# Shaping a minibinder against a bacterial pyridoxamine 5'-phosphate oxidase family protein

The binder covers a largely hydrophobic stretch of β-sheet, rimmed by loops, on a bacterial pyridoxamine 5'-phosphate oxidase family protein. It is a 92-residue minibinder that meets this surface with its strands, loops and a helix. All structures and binding outcomes here are computed, not measured.

Target sequence: MTTWNPSKVELVTSEAALREVVEPPAPAIAAKGIAGIDELSRDFIAAARLFFLATTAADGSVDLSPRGDAAGSVLLFDDDRTLAFADRDGNRRLDSFRNILQHPRVGMLFVVPGVDHVLRVNGRATIVRSAPFFAEFAARGVEPRWR

Starting binder: GSTTVNFSYDGFPSVTLTLFEEDGSWYIYLEFDPSDDSDSFESEEEYEEALLNLADMLDTMYEAFESDDYEVDAYLYEEDGKFYILLEIRDR

Backbone model:
């Protein structure tokens, strides 16, 4: 598990700042769950290759955006509540970022091949420009990248 | 077994996700219903943008499972004003 140290996290807090991010790495999303993430849920997330990220636009509408990467691409932190992932949505990545900046509440729905149920994690998201945990993305080969 | 999750919201489109297994394959099935809310396509440009977004979603889902471990077939189609994504996933 990765250490969550909020004092060492550089955030993107405005759309203007978001537009200034043009150099690698691309930003990541860190989500803090409303409820704790128990061991069974951690195992499910670790096995997942796909999840859907639900965010809310300014007009109240919900955007649903799939996120797919190799198993283990979602970082789980030692506070048993926080997870982080790269966001590489091509043309639609800015919509999710803009939504989070305005309404940080998010929903995540994880799917595992061969399993007939889903795992839901609801929480609050922030957009991370840089943090020590980006080294873990690199170690796993899942660095945030622009498309 | 089968699990169905519905994402209903004040926006377009309404989304239903169904997971099921049949004949040794595992399936992810999505139904997108634009008529479920007050909004509908107002122009050909809106329709075309929706299709491009669905195609991008399909590509993302395909790439999430395509690997040395899994064989994946992916389909996007329209029927009766609704859009569907179907992934068939099976062990290699």
């Amino acid at each position: 598990m990765t250490t969550w140290n909020p004092s060492k996290v550089e955030l993107v807090t405005s759309e203007a700042a978001l537009r200034e991010v043009v150099e690698p790495p691309a930003p990541a999303i860190a989500a803090k769950g409303i409820a704790g993430i128990d061991e069974l849920s951690r195992d499910f997330i670790a096995a997942a290759r796909l999840f859907f990220l639900a965010t809310t636009a300014a007009d109240g509408s919900v955007d649903l955006s799939p996120r797919g990467d190799a198993a283990g691409s979602v970082l789980l932190f030692d506070d048993d509540r926080t997870l982080a992932f790269a966001d590489r949505d091509g043309n639609r990545r800015l919509d999710s970022f803009r939504n989070i900046l305005q309404h940080p509440r998010v929903g995540m729905l994880f799917v595992v091949p061969g399993v007939d149920h889903v795992l839901r994690v609801n929480g609050r998201a922030t957009i991370v420009r840089s943090a020590p945990f980006f080294a873990e993305f690199a170690a796993r080969g899942v660095e945030p990248r622009w498309r | 077994g089968s699990t169905t999750v519905n994402f209903s919201y004040d926006g377009f489109p309404s989304v239903t996700l169904t997971l099921f297994e049949e004949d040794g394959s595992w399936y992810i099935y999505l139904e997108f219903d634009p008529s479920d809310d007050s909004d509908s396509f107002e122009s050909e440009e809106e329709y075309e943008e929706a299709l491009l977004n669905l195609a991008d979603m399909l590509d993302t889902m395909y790439e999430a499972f395509e690997s040395d471990d899994y064989e994946v077939d992916a389909y996007l189609y329209e029927e009766d004003g609704k859009f569907y994504i179907l992934l068939e996933i099976r062990d290699r």

Each trial makes substitutions in the binder's running best, initially the starting design. They come in groups, so explanations for individual residues are inferences.

## The sheet and its rim

Trial 1, p.Tyr9Trp with p.Thr60Asn, is predicted to bind more weakly than the starting design. The larger ring at binder loop position 9 shifts from target Val62 to Leu64. On the helix, Asn60 keeps target Pro66 but loses Arg67, perhaps because an amide packs less well than threonine.

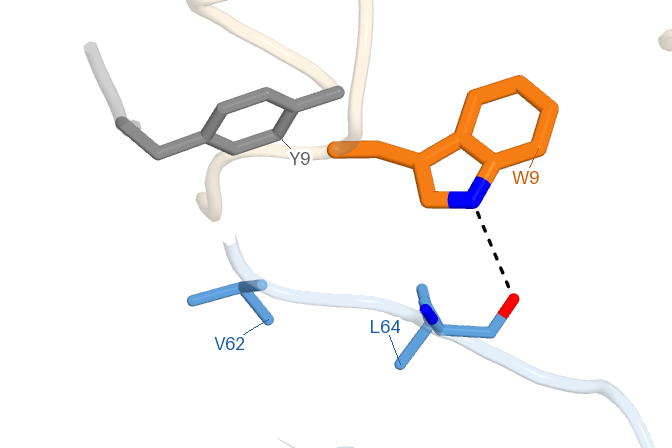
Binder p.Tyr9Trp near target Val62 and Leu64, old binder overlaid on the new pose, with the old side chain gray, the new one orange and the target blue. Each close-up shows one of several predicted models, with close polar atoms joined by dashes; the description keeps to bonds found in a majority of the models.

In trial 2, the computed call for p.Ile28Leu with p.Tyr70Thr is a loss. Binder strand position 28 only grazes the target either way. The likelier cost is the binder's Tyr70, whose ring lies against target Arg49 and Pro113, where the shorter threonine makes no lasting contact.

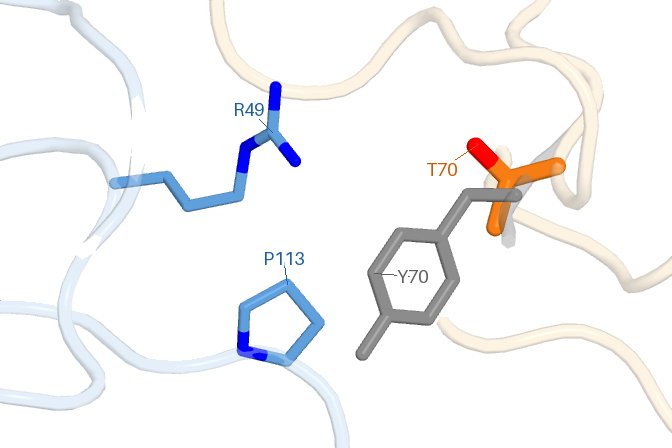
Binder p.Tyr70Thr beside target Arg49 and Pro113.

Trial 3 combines p.Tyr9Gly and p.Met61Ser, predicted to leave a far poorer binder. The model cannot place this variant reliably. The substitutions remove the ring on target Val62 and the helix methionine on target Leu50 and Phe52, plausibly stripping hydrophobic cover from both spots.

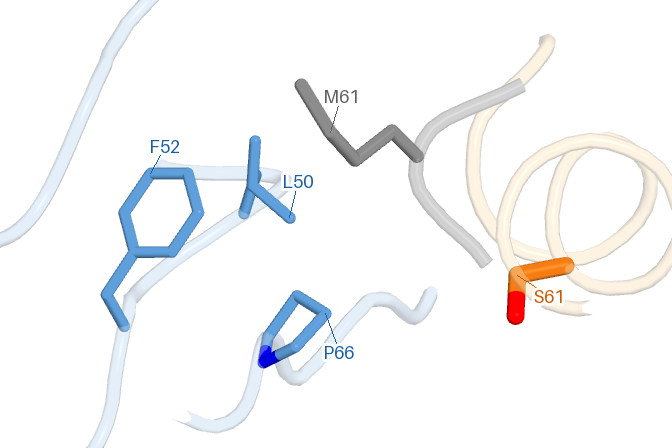
Binder p.Met61Ser overlaid on the earlier pose, near target Leu50, Phe52 and Pro66.

With p.Leu30Phe and p.Phe65Leu in trial 4, modelled binding holds steady, and neither is kept. Binder strand position 30 meets target Phe52 with either side chain. The helix's Leu65 gives up target Arg49 but retains Leu50 and Pro113, suggesting that a ring is dispensable there.

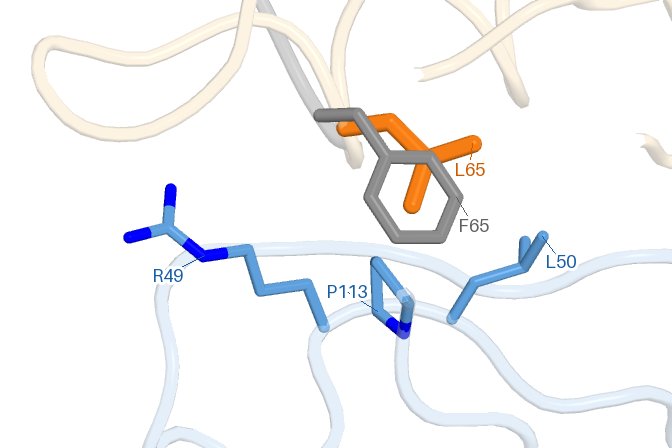
Binder p.Phe65Leu with target Arg49, Leu50 and Pro113.

## The Pro113 loop and the Pro66 patch

Trial 5, p.Trp26Gln with p.Thr60Tyr, comes out far weaker in prediction, with no trustworthy pose. In the running best, Trp26 on the binder's third strand spreads across target Val111 through Gly114. A flexible, polar glutamine probably cannot replace that flat surface, though the bulky Tyr60 may share the blame.

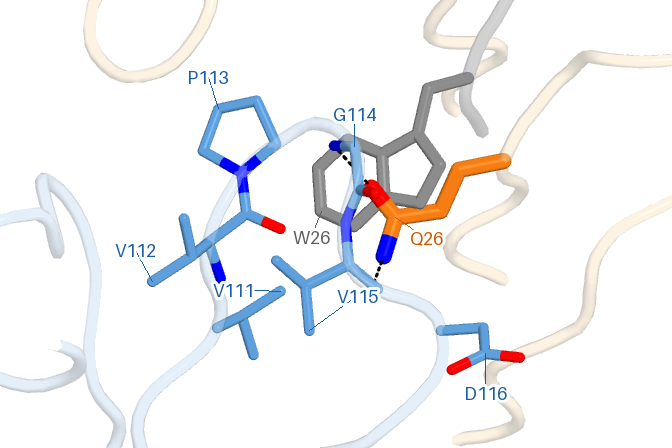
Binder p.Trp26Gln at the target's Val111 to Asp116 segment.

For p.Glu21Asn and p.Met57Phe in trial 6, the predicted call is a gain, and both enter the running best. On the binder's second strand, Glu21 has no steady partner, whereas Asn21 hydrogen bonds to target Asp116 and the Gly114 backbone. On the helix, Met57 meets only target Pro66, while Phe57 also reaches Phe52 and Leu64. Either the new hydrogen bonds or the broader packing could be responsible.

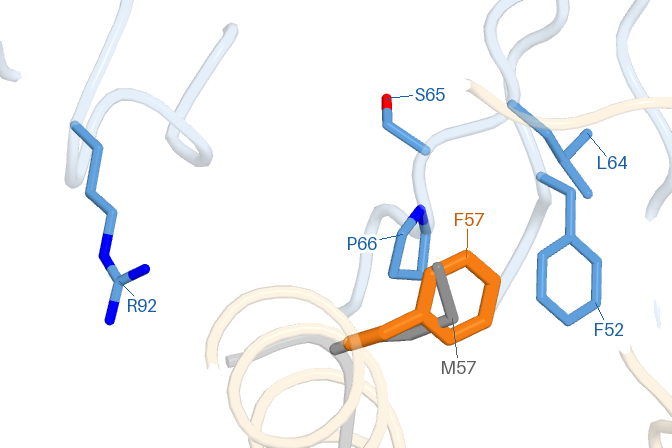
Binder p.Met57Phe among target Phe52, Leu64 and Pro66.

Trial 7's p.Leu17Met and p.Trp26Phe are predicted to leave binding essentially unchanged, and are not adopted. Binder strand residue Met17 rests on target Phe52 as leucine does. Phe26 lacks tryptophan's hydrogen bond to the target Val115 backbone but covers much of the same loop, so the aromatic face may matter more than that bond.

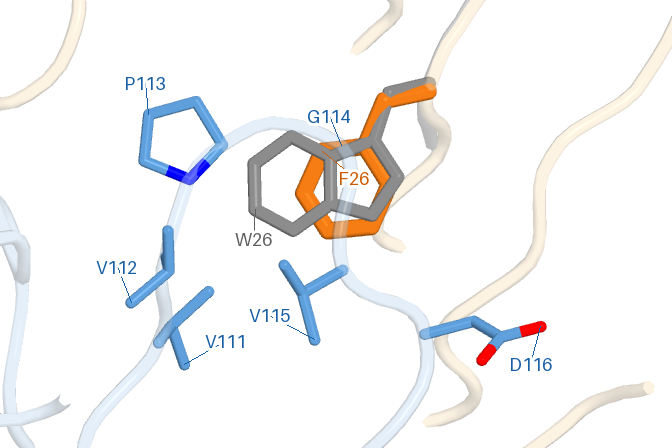
Binder p.Trp26Phe against target Val111, Pro113, Gly114 and Val115.

Trial 8 tries p.Leu17Phe with p.Asp69Asn, and modelled binding drops steeply, leaving the pose uncertain. A rigid ring may crowd target Phe52 where leucine and methionine fit. Neutralizing the binder's loop residue Asp69 also removes its salt bridge to target Arg49, and the two effects cannot be separated.

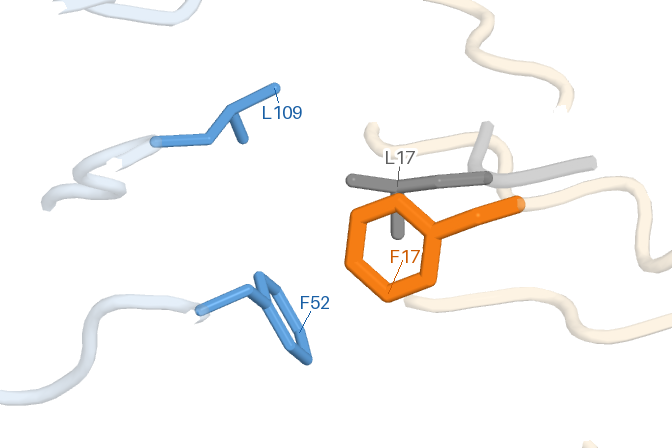
Binder p.Leu17Phe overlaid on the earlier pose, near target Phe52 and Leu109.

In trial 9, p.Phe20Lys with p.Thr60Tyr is predicted to be weaker than the running best. Binder strand position 20 only brushes target Asp116 either way. Tyr60 extends from target Pro66 to Arg67, Gly68, Asp89 and Gly90, and hydrogen bonds to the Gly68 backbone. These added contacts do not explain the loss.

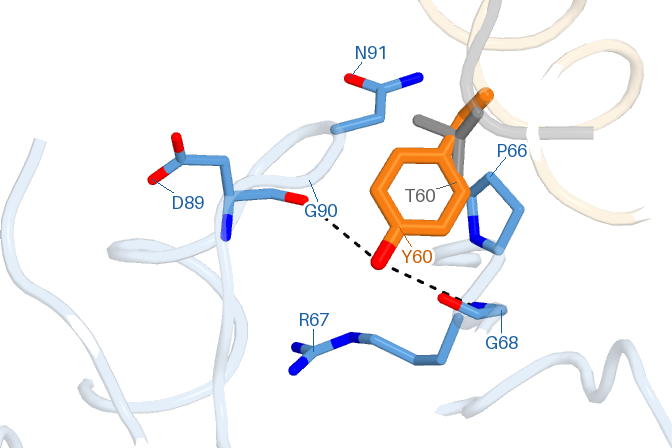
Binder p.Thr60Tyr with target Pro66 to Gly68, Asp89 and Gly90.

## Across the sheet, from Val62 to Val118

The computed call for trial 10, p.Phe7Met, p.Asn53Asp and p.Phe65Leu, is a gain, so all three carry forward. Yet each touches less: strand residue Met7 keeps target Leu64 but loses Leu109, helix residue Asp53 has no steady partner, and Leu65 retains only target Leu50. Elsewhere, binder Asp10 forms a backbone hydrogen bond with target Val62, and binder Met61 reaches target Pro66. The smaller side chains may let the binder settle differently.

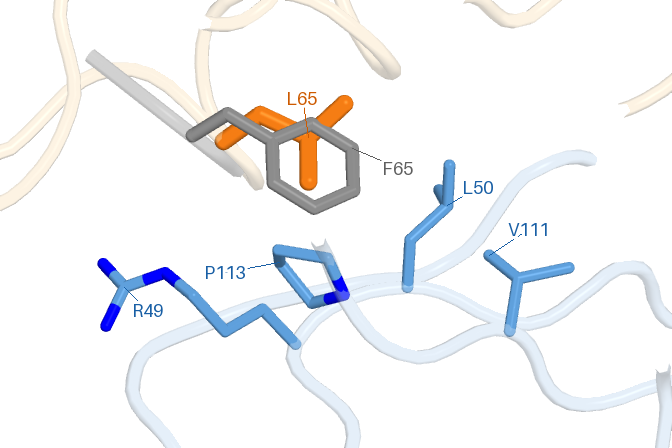
Binder p.Phe65Leu near target Arg49, Leu50, Val111 and Pro113.

Trial 11's p.Asp10Leu and p.Leu19Tyr are predicted to make a poorer binder. Loop position 10 loses its backbone bond to target Val62. Strand residue Tyr19 gains hydrogen bonds to the target's Val112 and Val115 backbone, but binder Asn21 loses its bond to target Gly114 and binder Trp26 leaves target Val111. The larger ring may displace its neighbors.

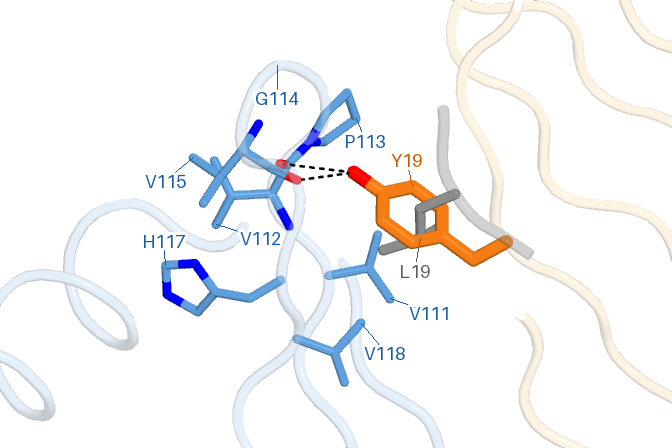
Binder p.Leu19Tyr beside target Val111, Val112, Val115 and Val118.

With p.Phe57Ile and p.Glu66Asp in trial 12, binding falls in the model. Binder loop position 66 stays marginal to target Arg49. Ile57 holds target Pro66 but loses Phe52 and Leu64, so hydrophobicity without the ring's reach seems insufficient.

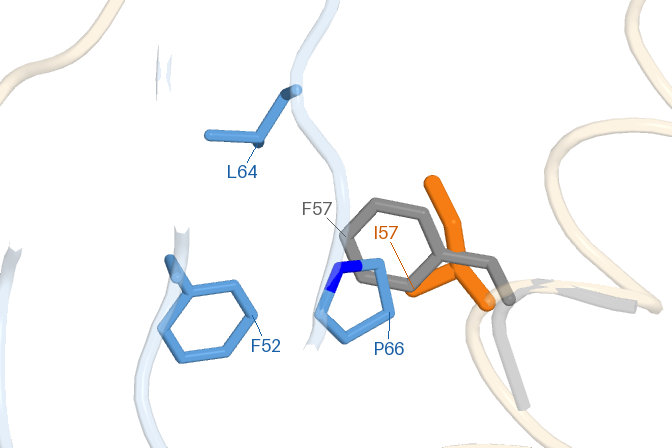
Binder p.Phe57Ile with target Phe52, Leu64 and Pro66.

Trial 13, p.Trp26Leu with p.Tyr70Ala, is far weaker by prediction. Leu26 only skims the target's Val111 to Gly114 stretch, and Ala70 lets go of target Arg49 and Pro113. Both binder rings flanking that proline are gone, which fits the earlier losses when either is replaced by a nonaromatic residue.

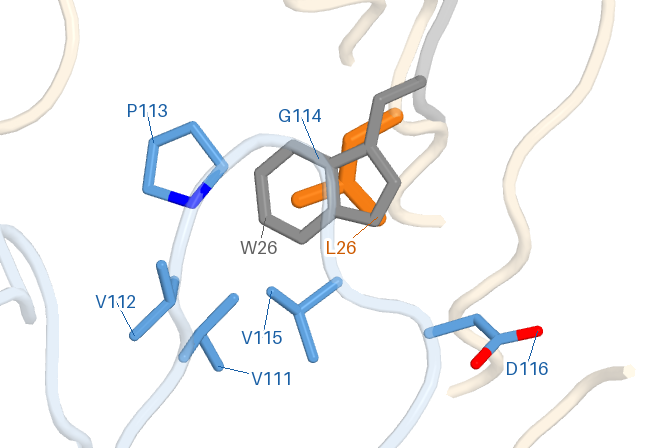
Binder p.Trp26Leu near target Val111 through Gly114.

Trial 14 restores two starting residues, p.Met7Phe and p.Phe57Met, and the predicted call is a loss. Binder position 7 meets target Leu64 either way, but Met57 retreats to target Pro66 alone. This again points to the value of phenylalanine at 57, although binder Asp10 also loses its backbone bond and sits near the like-charged target Asp95.

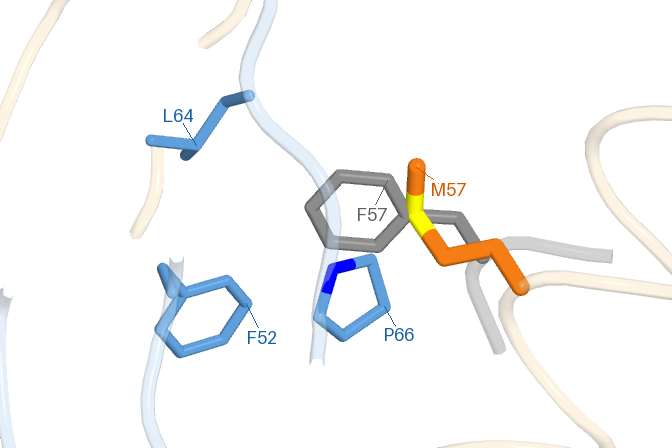
Binder p.Phe57Met with target Phe52, Leu64 and Pro66.

## The helix face and the Arg92 loop

In trial 15, p.Ser8Thr, p.Phe57His and p.Ala64Leu are expected to leave a poorer binder. Loop residue Thr8 loses serine's faint contacts. The more polar His57 hydrogen bonds to the target Leu64 backbone but abandons Phe52. On the helix, the new leucine meets target Arg67 and Gly68, losing alanine's contact with target Leu50 and its backbone hydrogen bond to target Arg49. That spot may be too tight for leucine.

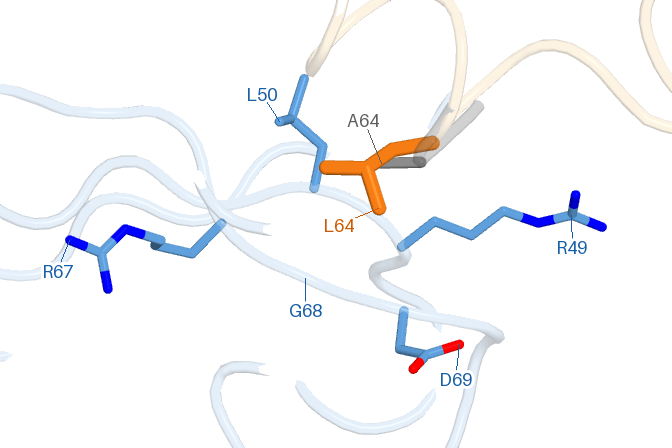
Binder p.Ala64Leu among target Arg49, Leu50, Arg67 and Gly68.

Trial 16 tries p.Asp10Pro with p.Thr60Ile; modelled binding rises, and both join the running best. Pro10 trades the backbone bond to target Val62 for packing against target Asp63 and Arg92, and neighboring binder Tyr9 gains hydrogen bonds to target Asn91 and Arg92. Ile60 extends from target Pro66 to Asp89, Gly90 and Asn91. Proline may stiffen the binder's loop, while isoleucine may fit where asparagine is too polar and tyrosine too large.

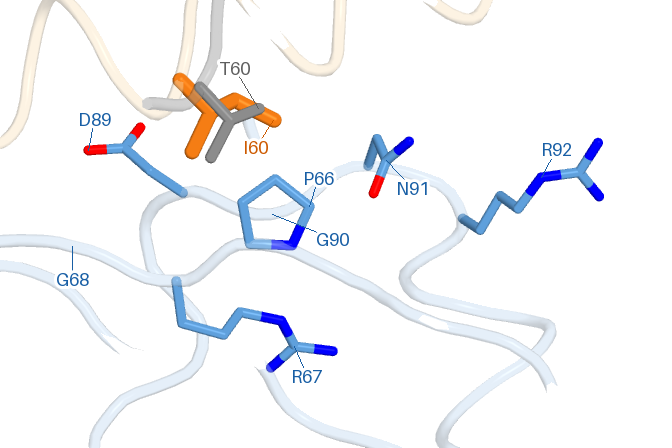
Binder p.Thr60Ile with target Pro66, Asp89, Gly90 and Asn91.

Trial 17, p.Asp53Met with p.Leu65Phe, is computed to be weaker. In the running best, binder Asp53 now forms a salt bridge with target Arg92, which methionine cannot make. Phe65 regains target Arg49 and Pro113, but binder Tyr9 loses its hydrogen bonds. The polar contacts around target Arg92 appear to outweigh the extra packing.

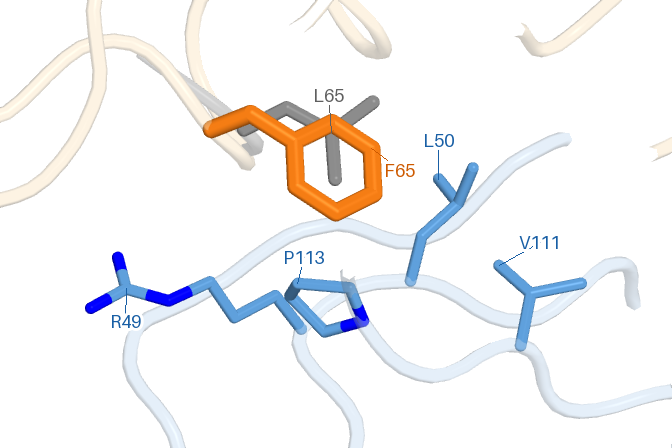
Binder p.Leu65Phe near target Arg49, Leu50 and Pro113.

For p.Tyr9Phe and p.Glu66Ala in trial 18, the model's call is a loss. Binder Glu66 has little contact to give up. Without a hydroxyl, Phe9 loses the hydrogen bonds to target Asn91 and Arg92 and moves from target Leu64 to Val62, while binder Pro10 loses its packing. The hydroxyl probably helps position this loop.

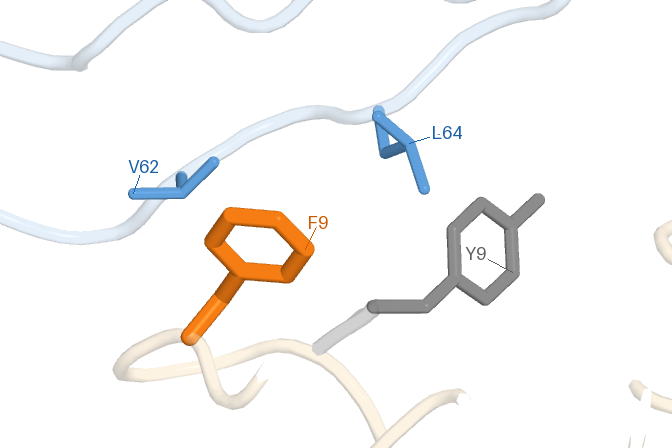
Binder p.Tyr9Phe near target Val62 and Leu64, with the old binder overlaid on the new pose.

## What this target wants

The best design overall comes from trial 16 and carries p.Phe7Met, p.Asp10Pro, p.Glu21Asn, p.Asn53Asp, p.Met57Phe, p.Thr60Ile and p.Phe65Leu. It is predicted to bind far better than the start, with a confidently modelled interface.

Final binder: GSTTVNMSYPGFPSVTLTLFNEDGSWYIYLEFDPSDDSDSFESEEEYEEALLDLADFLDIMYEALESDDYEVDAYLYEEDGKFYILLEIRDR

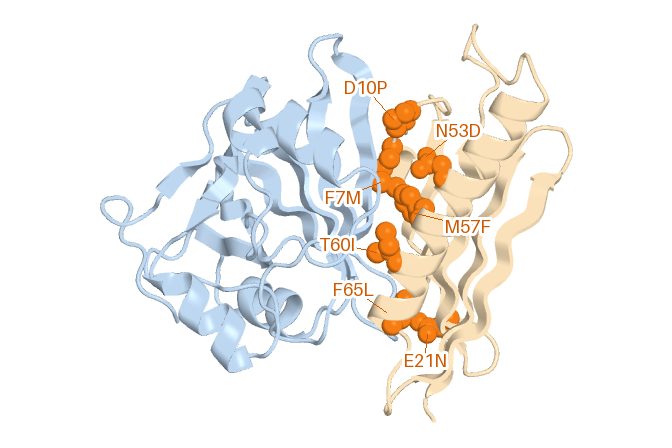
The final complex, target pale blue and binder pale orange, with side chains that differ from the start as orange spheres.

The predictions favor a hydrophobic center on the binder's helix: Phe57 spanning target Phe52, Leu64 and Pro66, supported by Met61, a compact Ile60 and a small Ala64. Leucine suffices at binder position 65, and methionine at 7. Around target Pro113, they favor binder aromatics, with tryptophan or phenylalanine at 26 and tyrosine at 70.

At the rim, the modelled preference is for matched polar groups: binder Asn21 at the target's Gly114 backbone, and binder Tyr9 and Asp53 at target Arg92, with Pro10 packed alongside.

The predictions argue against shrinking the binder's hydrophobic anchors, removing the hydroxyl at 9, or putting rings at 17, 19 or 60, though each of these changes comes with a companion substitution. Extra contacts alone are a poor guide, especially when they come at the expense of neighboring ones.